An antibody Fv against the sulfur carrier protein ThiS

A loop cysteine, two places past a methionine, is the landmark of this site on ThiS from a Bdellovibrionales bacterium. Every structure and binding outcome here is computed by a model rather than measured.

Target sequence: MRVVVNGEPREAPPHVSLLDLLRTLDMEKPYIAVCVNMSCVPKFQFESFELQENDEIEILVPYQGG

Starting design: VH: QVQLVQSGAEVKKPGSSVKVSCKASGGSISDGFLSWVRQAPGQGLEWMGWILPAYGIVNYAQKFQGRVIITADESSNTAYMELNSLKSEDTAVYYCAKETVREGDEDVLITLLYLDIWGQGTMVTVSS VL: DIVLTQTPLSLPVSLGDQASISCRSSQSLLHSNGNTYFHWYLQKPGQSPKLLIYKVSNRFSGVPDRFSGSGSGTDFTLKISRVEAEDLGVYFCSQSLTLLKRTFGAGTKLELK

The two are predicted to dock like this:
Amino acid sequence: MRVVVNGEPREAPPHVSLLDLLRTLDMEKPYIAVCVNMSCVPKFQFESFELQENDEIEILVPYQGG
Amino acid sequence: QVQLVQSGAEVKKPGSSVKVSCKASGGSISDGFLSWVRQAPGQGLEWMGWILPAYGIVNYAQKFQGRVIITADESSNTAYMELNSLKSEDTAVYYCAKETVREGDEDVLITLLYLDIWGQGTMVTVSS
Amino acid sequence: DIVLTQTPLSLPVSLGDQASISCRSSQSLLHSNGNTYFHWYLQKPGQSPKLLIYKVSNRFSGVPDRFSGSGSGTDFTLKISRVEAEDLGVYFCSQSLTLLKRTFGAGTKLELK
Repeated sequence: MRVVVNGEPREAPPHVSLLDLLRTLDMEKPYIAVCVNMSCVPKFQFESFELQENDEIEILVPYQGG
Repeated sequence: QVQLVQSGAEVKKPGSSVKVSCKASGGSISDGFLSWVRQAPGQGLEWMGWILPAYGIVNYAQKFQGRVIITADESSNTAYMELNSLKSEDTAVYYCAKETVREGDEDVLITLLYLDIWGQGTMVTVSS
Repeated sequence: DIVLTQTPLSLPVSLGDQASISCRSSQSLLHSNGNTYFHWYLQKPGQSPKLLIYKVSNRFSGVPDRFSGSGSGTDFTLKISRVEAEDLGVYFCSQSLTLLKRTFGAGTKLELK
């Protein structure tokens, strides 16, 4: 299954949850926000949120210098 | 109905700092994104950054990187923008604005669309 | 970066005229979810900007029927069927497709001849 993460195409397992994708990316962090198709998903829904083909995922982290 | 009320006008010297407050009423400062936008006299709108207070996440426009600090205090329902090392070209009206519109009826998703609620603006004059 | 180019920059009118303002985006603002993340704001003299039209053609609450938005992809138009005195000010187009950076057009000043 194809998804787009921060503008980069990636291959993901079919029916993967948002939480499992974040774990694969090593992005399960306490200060993170994730938006799918321009809608931000609350953290308590990460485990139950099933990703779909061609979902556009924006992972937002605290700003770090440059 | 959410409203944003900003602190009063300020006159500053070059090299100093300014901290503008933006207090929400009729809703939570933590509901969705809050942006800061400025407008120099006779000029267009310039986005400075946003904060997502519920997640503790900020993002700054590259132009202001290292000079701007955006914060929020949920207990006082107030956001702040601090701009350091002021220059004469920082003379502008500074606005806070919220992006709180949700598409559909689901309370668990926050949709990022547009700036529908604007503060009244804070004039900051930097004079040499 | 997505650049928004407004034309004209100044639009002199008489009250009762039809007015038309254009905005062109350097990239398509159509998202794969079917939405087009393009909006119009009005800043009246001495006031903060106010949302006028969202997602191309949707009038925000309280916006009169004489305002209409149209367009697709990269080309957008705001029309005012009969200009009233309260419509005078600067009109800004804006895009929200780029989550990390908002972009505004330079503005179109609607003013009396």

Numbering runs sequentially along each chain, following no antibody scheme. Binder residues are labelled VH or VL, and all others belong to the target.

Trial 1. If you make VH W50→F in the starting design, predicted binding stays about the same. The mutation shrinks an aromatic ring in CDR-H2, but neither version docks reliably, so there are no contacts to compare. The tryptophan stays.

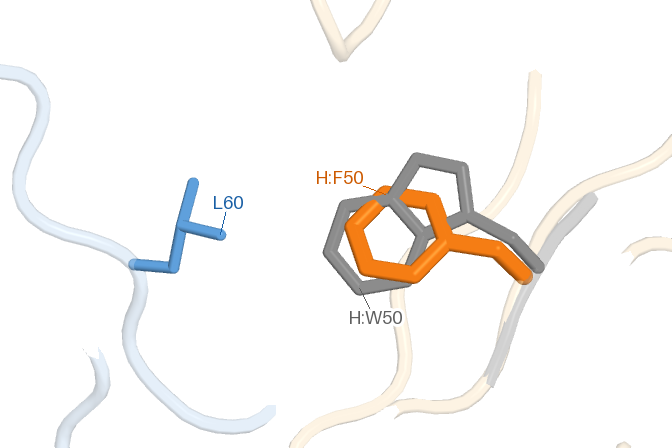
VH W50→F near target L60, with the old side chain gray, the new one orange and the target residue blue. These views use one predicted model apiece and draw its polar contacts as dashes; the text goes by what most predictions agree on, which may be fewer bonds.

Trial 2. For mutant VH L109→Y/VH I110→Y/VL L100→R, predicted binding is greatly enhanced, and a defined pose appears. In CDR-H3, VH Y109 lies against V41, P42, Q45 and F49 and hydrogen-bonds to Q45, while VH Y110 rests on C40 and pairs with its backbone. In CDR-L3, VL R100 forms a salt bridge with E58, which leucine cannot do, and bonds to the I59 backbone. Their contributions are not separated, and all three are carried forward.

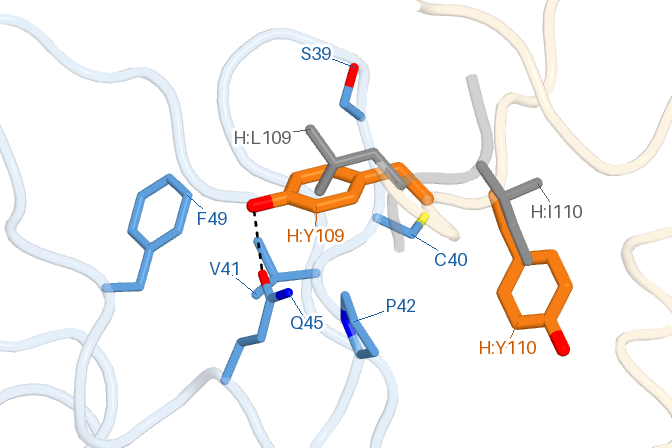
VH L109→Y/VH I110→Y with target C40, V41, P42, Q45 and F49.

Trial 3. According to the prediction, VH Y109→R/VH Y110→N/VL L99→R makes the binder far worse at holding the target, leaving no dependable pose. Both new rings go, and a charge replaces the leucine touching C35, M38 and E58. Any of these could be responsible, and none is kept.

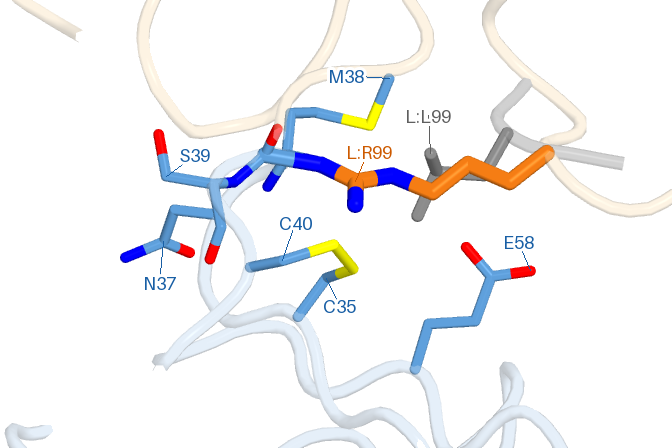
VL L99→R with target C35, M38 and E58.

Trial 4. With VH W50→I/VH Y55→E/VH Y110→F, modelled binding falls sharply and the pose becomes uncertain. In the best design so far, VH W50 covers L60, and VH Y55 meets Y31, I32 and K43. Removing two rings from this largely nonpolar surface may explain the drop, though the hydroxyl lost at VH 110 could also matter.

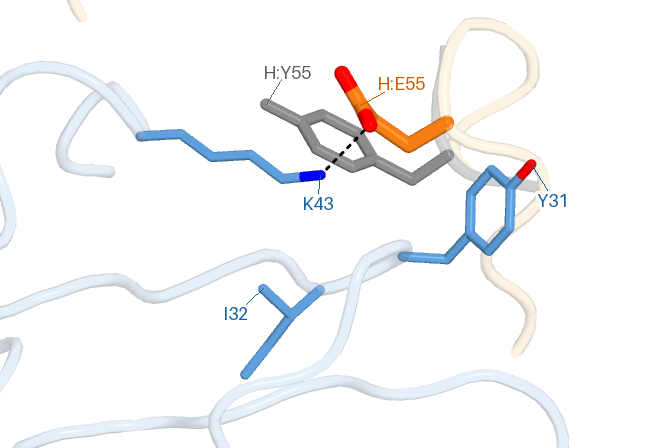
VH Y55→E with target Y31, I32 and K43.

Trial 5. For mutant VL Y37→I, computed binding is diminished. The CDR-L1 tyrosine rests on M38, whereas isoleucine finds no consistent partner. VH L113 picks up M38, but contacts with I32 and the N37 backbone lapse elsewhere. Aromatic rings pack well against methionine, and the shorter side chain probably cannot reach it.

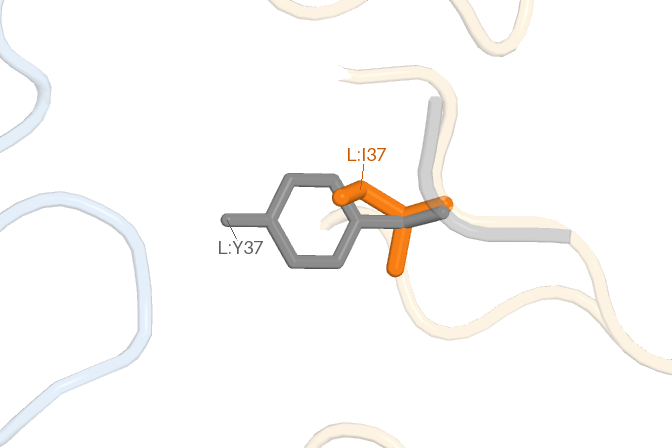
VL Y37→I, with the old binder laid onto the new pose and no target residue close enough to draw.

Trial 6. The prediction is that VH Y55→I/VH V58→S/VL H31→K weakens the binder's hold. VH I55 keeps I32 and gains A33 but gives up Y31 and K43, while VH 58 has no regular contact either way. VL K31 forms a salt bridge with E56 yet loses the histidine's contacts with N37 and M38. The new charge pair apparently does not offset the losses.

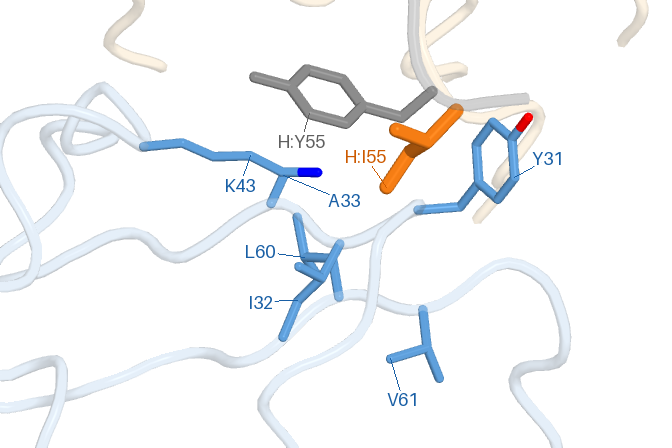
VH Y55→I with target Y31, I32, A33 and K43.

Trial 7. If you make VL H31→S, predicted binding goes up. Serine only grazes E56, where histidine bonded to it and touched N37 and M38. However, VL S32 now bonds to the N54 backbone, VH D107 bonds to Q45 and VH L113 meets M38, although VL N33 loses its bond to N37. The smaller residue may let its neighbours settle better. It is carried forward.

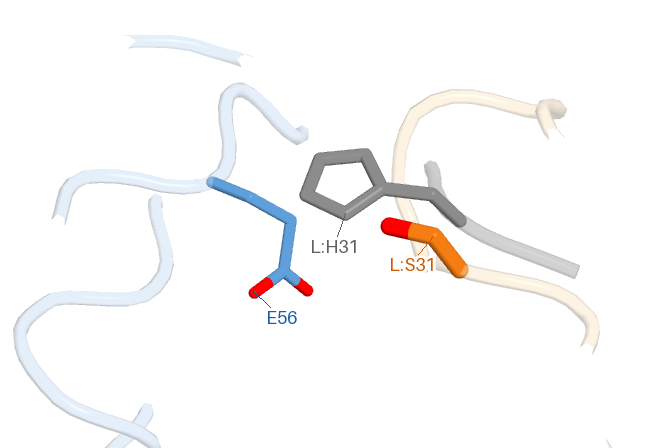
VL H31→S near target E56, with the old binder laid onto the new pose.

Trial 8. For mutant VH Y55→K/VL Y37→Q/VL L99→M, expected binding is greatly diminished, with no reliable docking. Flexible polar side chains replace one ring on I32 and A33 and another on M38, plausibly weakening two hydrophobic patches at once. The effect of methionine at VL 99 cannot be separated from theirs.

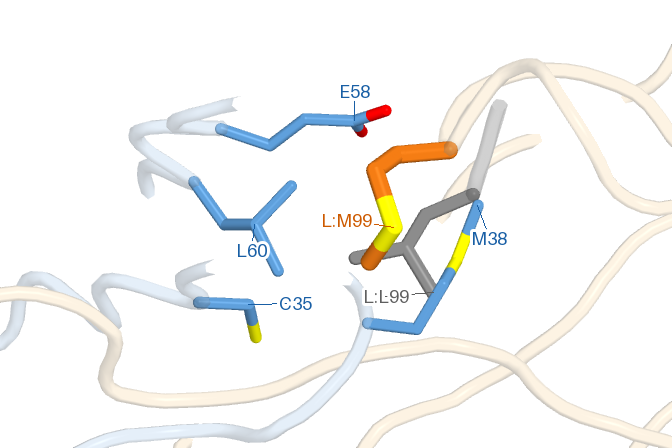
VL L99→M laid onto the earlier design's pose, with target C35, M38, E58 and L60.

Trial 9. According to the prediction, VH G56→M/VL L99→Y makes the binder worse at holding the target. VH M56 merely brushes P62, as glycine did. VL Y99 keeps the leucine's packing partners, adds L60 and bonds to the M38 backbone, but its own backbone bond to E58 goes, as does the bond from VL R100 to I59. The bulky ring may displace CDR-L3.

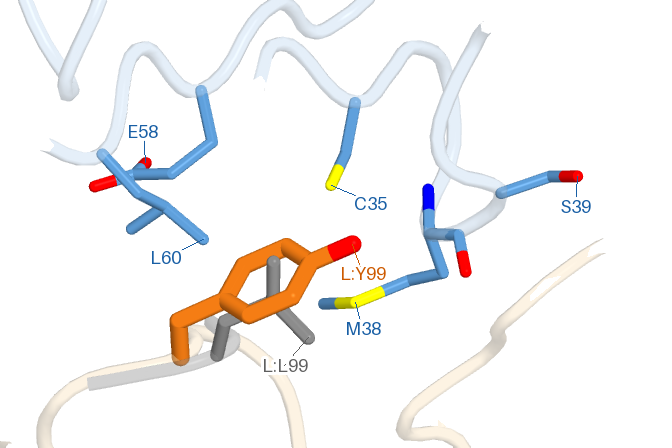
VL L99→Y with target C35, M38, E58 and L60.

Trial 10. With VH L34→I/VL L99→I, modelled binding rises. VH 34 stays off the interface. VL I99 still sits against C35, M38 and E58 but lacks the backbone bond to E58, and VH L113 leaves M38. The contacts do not explain the gain. Both mutations join the best design so far.

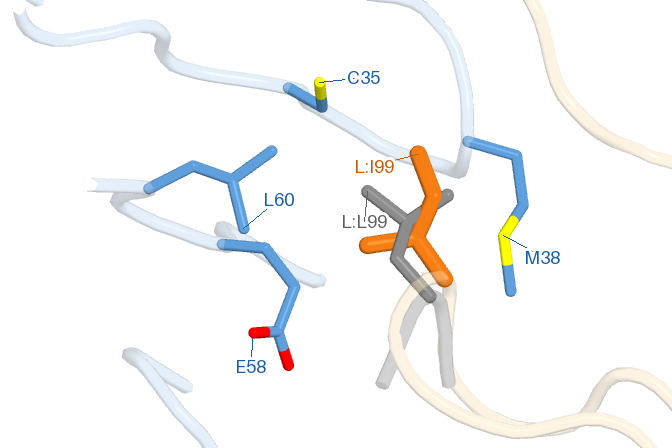
VL L99→I with target C35, M38, E58 and L60.

Trial 11. For mutant VH F33→L, predicted binding is diminished. The CDR-H1 phenylalanine lies against C40, while leucine makes no lasting contact. Among other shifts, VH W50 leaves L60 and VH D107 loses its bond to Q45. The ring probably supplies both reach and support for its neighbours.

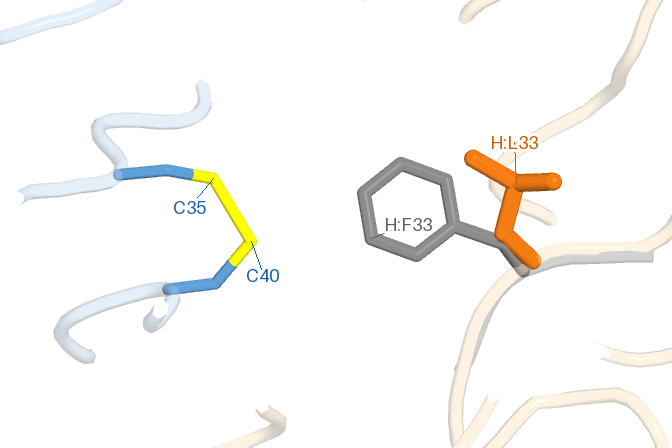
VH F33→L with target C35 and C40.

Trial 12. The model predicts that VH Y55→I/VH Y109→W/VH Y110→K leaves the binder far less able to hold the target. No settled pose remains. Tryptophan lacks the hydroxyl that tyrosine can offer Q45, lysine brings a charge beside C40, and isoleucine removes the ring over I32 and A33. Which matters most is unresolved.

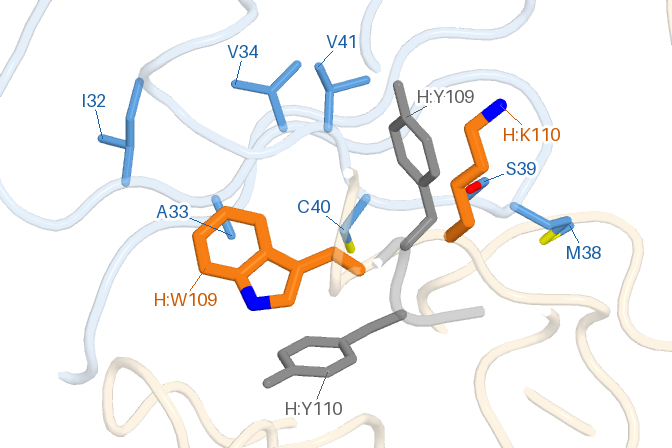
VH Y109→W/VH Y110→K laid onto the earlier design's pose, with target residues including M38, S39, C40 and V41.

Trial 13. If you make VH D107→L/VL I99→V, computed binding goes down. VH L107 touches Q45 without the aspartate's hydrogen bond, and VH Y109 loses both P42 and Q45. VL V99, one carbon smaller, keeps E58 but no longer reaches C35 or M38. Either change could account for the decline.

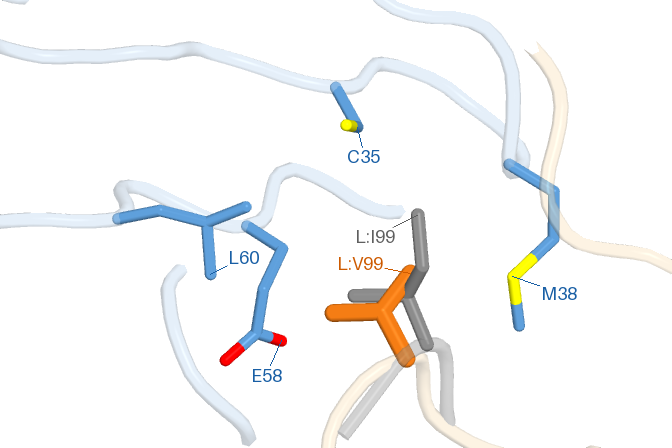
VL I99→V with target C35, M38, E58 and L60.

Trial 14. For mutant VH I29→V/VH E106→G/VH D107→I, predicted binding is enhanced. VH 107 trades its hydrogen bond to Q45 for hydrophobic contact with F44, while the other two positions have no regular target partner before or after. The new packing may help, as may removing two negative charges from CDR-H3. All three are carried forward.

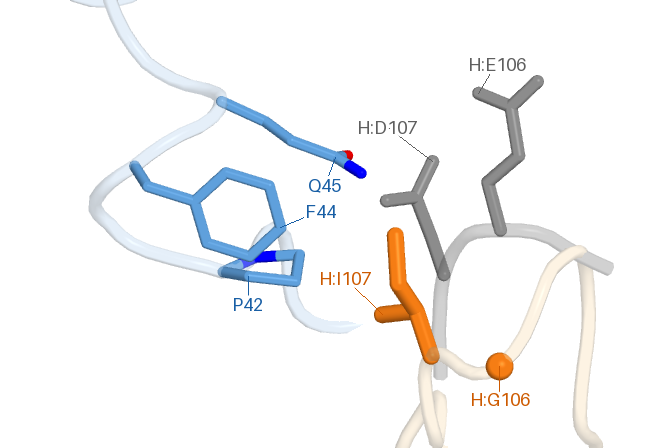
VH E106→G/VH D107→I with target P42, F44 and Q45.

Trial 15. According to the prediction, VH W50→V loosens the binder's hold. Tryptophan covers L60, valine does not, and no other contact changes. This suggests that a large side chain is needed to span the gap, something trial 1 could not reveal without a defined pose.

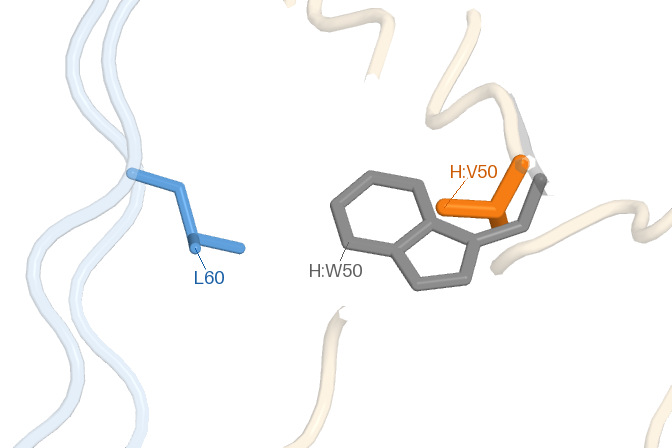
VH W50→V near target L60.

Trial 16. With VH F33→D/VL Y37→N, expected binding drops steeply. Aspartate loses the phenylalanine's contacts with C40 and L60, and asparagine hardly reaches M38. New CDR-H3 contacts with M38, C40 and P42 do not make up the difference. As in trials 5 and 11, these nonpolar side chains seem to prefer aromatic cover.

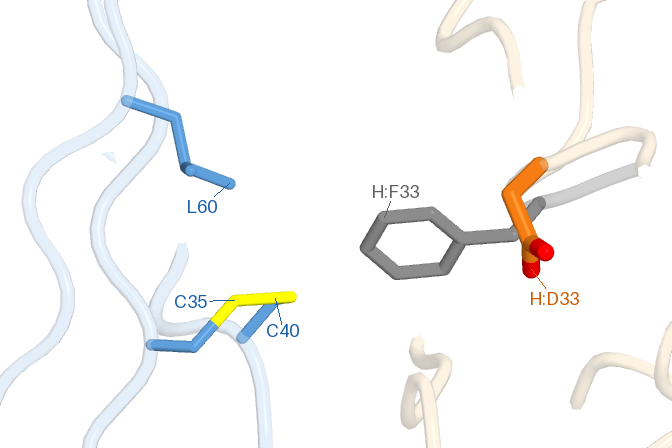
VH F33→D with target C35, C40 and L60.

Trial 17. For mutant VH Y110→R, modelled binding is greatly diminished. The backbone pairing with C40 survives, but the packing against it goes, and VH Y109 loses P42 and its bond to Q45. The tyrosine may help position this stretch of CDR-H3 in a way that a flexible, charged side chain cannot.

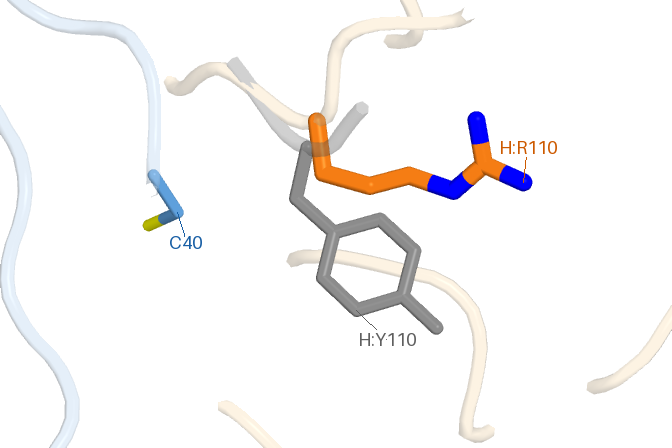
VH Y110→R near target C40.

The overall best is the design from trial 14, predicted to bind far better than the start and with a confidently modelled interface. It carries I29→V/L34→I/E106→G/D107→I/L109→Y/I110→Y in VH and H31→S/L99→I/L100→R in VL.

Final design: VH: QVQLVQSGAEVKKPGSSVKVSCKASGGSVSDGFISWVRQAPGQGLEWMGWILPAYGIVNYAQKFQGRVIITADESSNTAYMELNSLKSEDTAVYYCAKETVREGDGIVYYTLLYLDIWGQGTMVTVSS VL: DIVLTQTPLSLPVSLGDQASISCRSSQSLLSSNGNTYFHWYLQKPGQSPKLLIYKVSNRFSGVPDRFSGSGSGTDFTLKISRVEAEDLGVYFCSQSLTIRKRTFGAGTKLELK

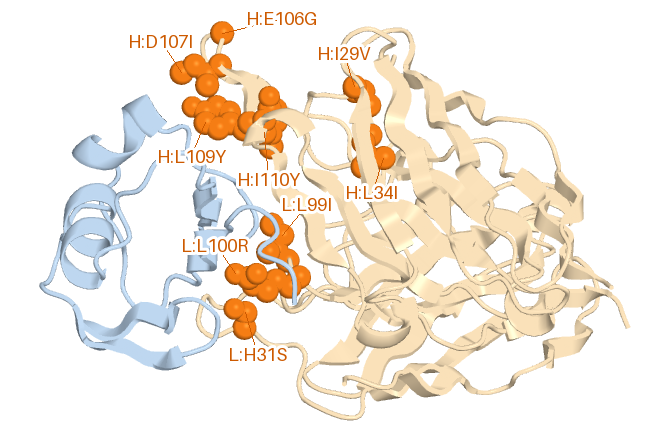
The final complex, with the target pale blue, the binder pale orange and the side chains that differ from the start as orange spheres.

The predictions favor a binder that pairs with the backbone of the target's M38–C40 loop, through VH Y110 and VH L112, and surrounds its sulfur-bearing side chains with rings. VH F33 and VH Y110 cover C40, VL Y37 covers M38, and VH W50 covers nearby L60. Each of these four loses predicted binding when replaced alone by a nonaromatic residue.

Around that core, the predictions favor a small serine at VL 31 near E56. They also favor tyrosine at VH 109 for P42 and Q45, arginine at VL 100 for E58, isoleucine at VL 99 for C35 and M38, and isoleucine at VH 107 for F44, though these four were tested only alongside other mutations. The changes to avoid, by the same predictions, are trading the core rings for aliphatic, polar or charged side chains and, less certainly, moving VL 99 away from leucine or isoleucine.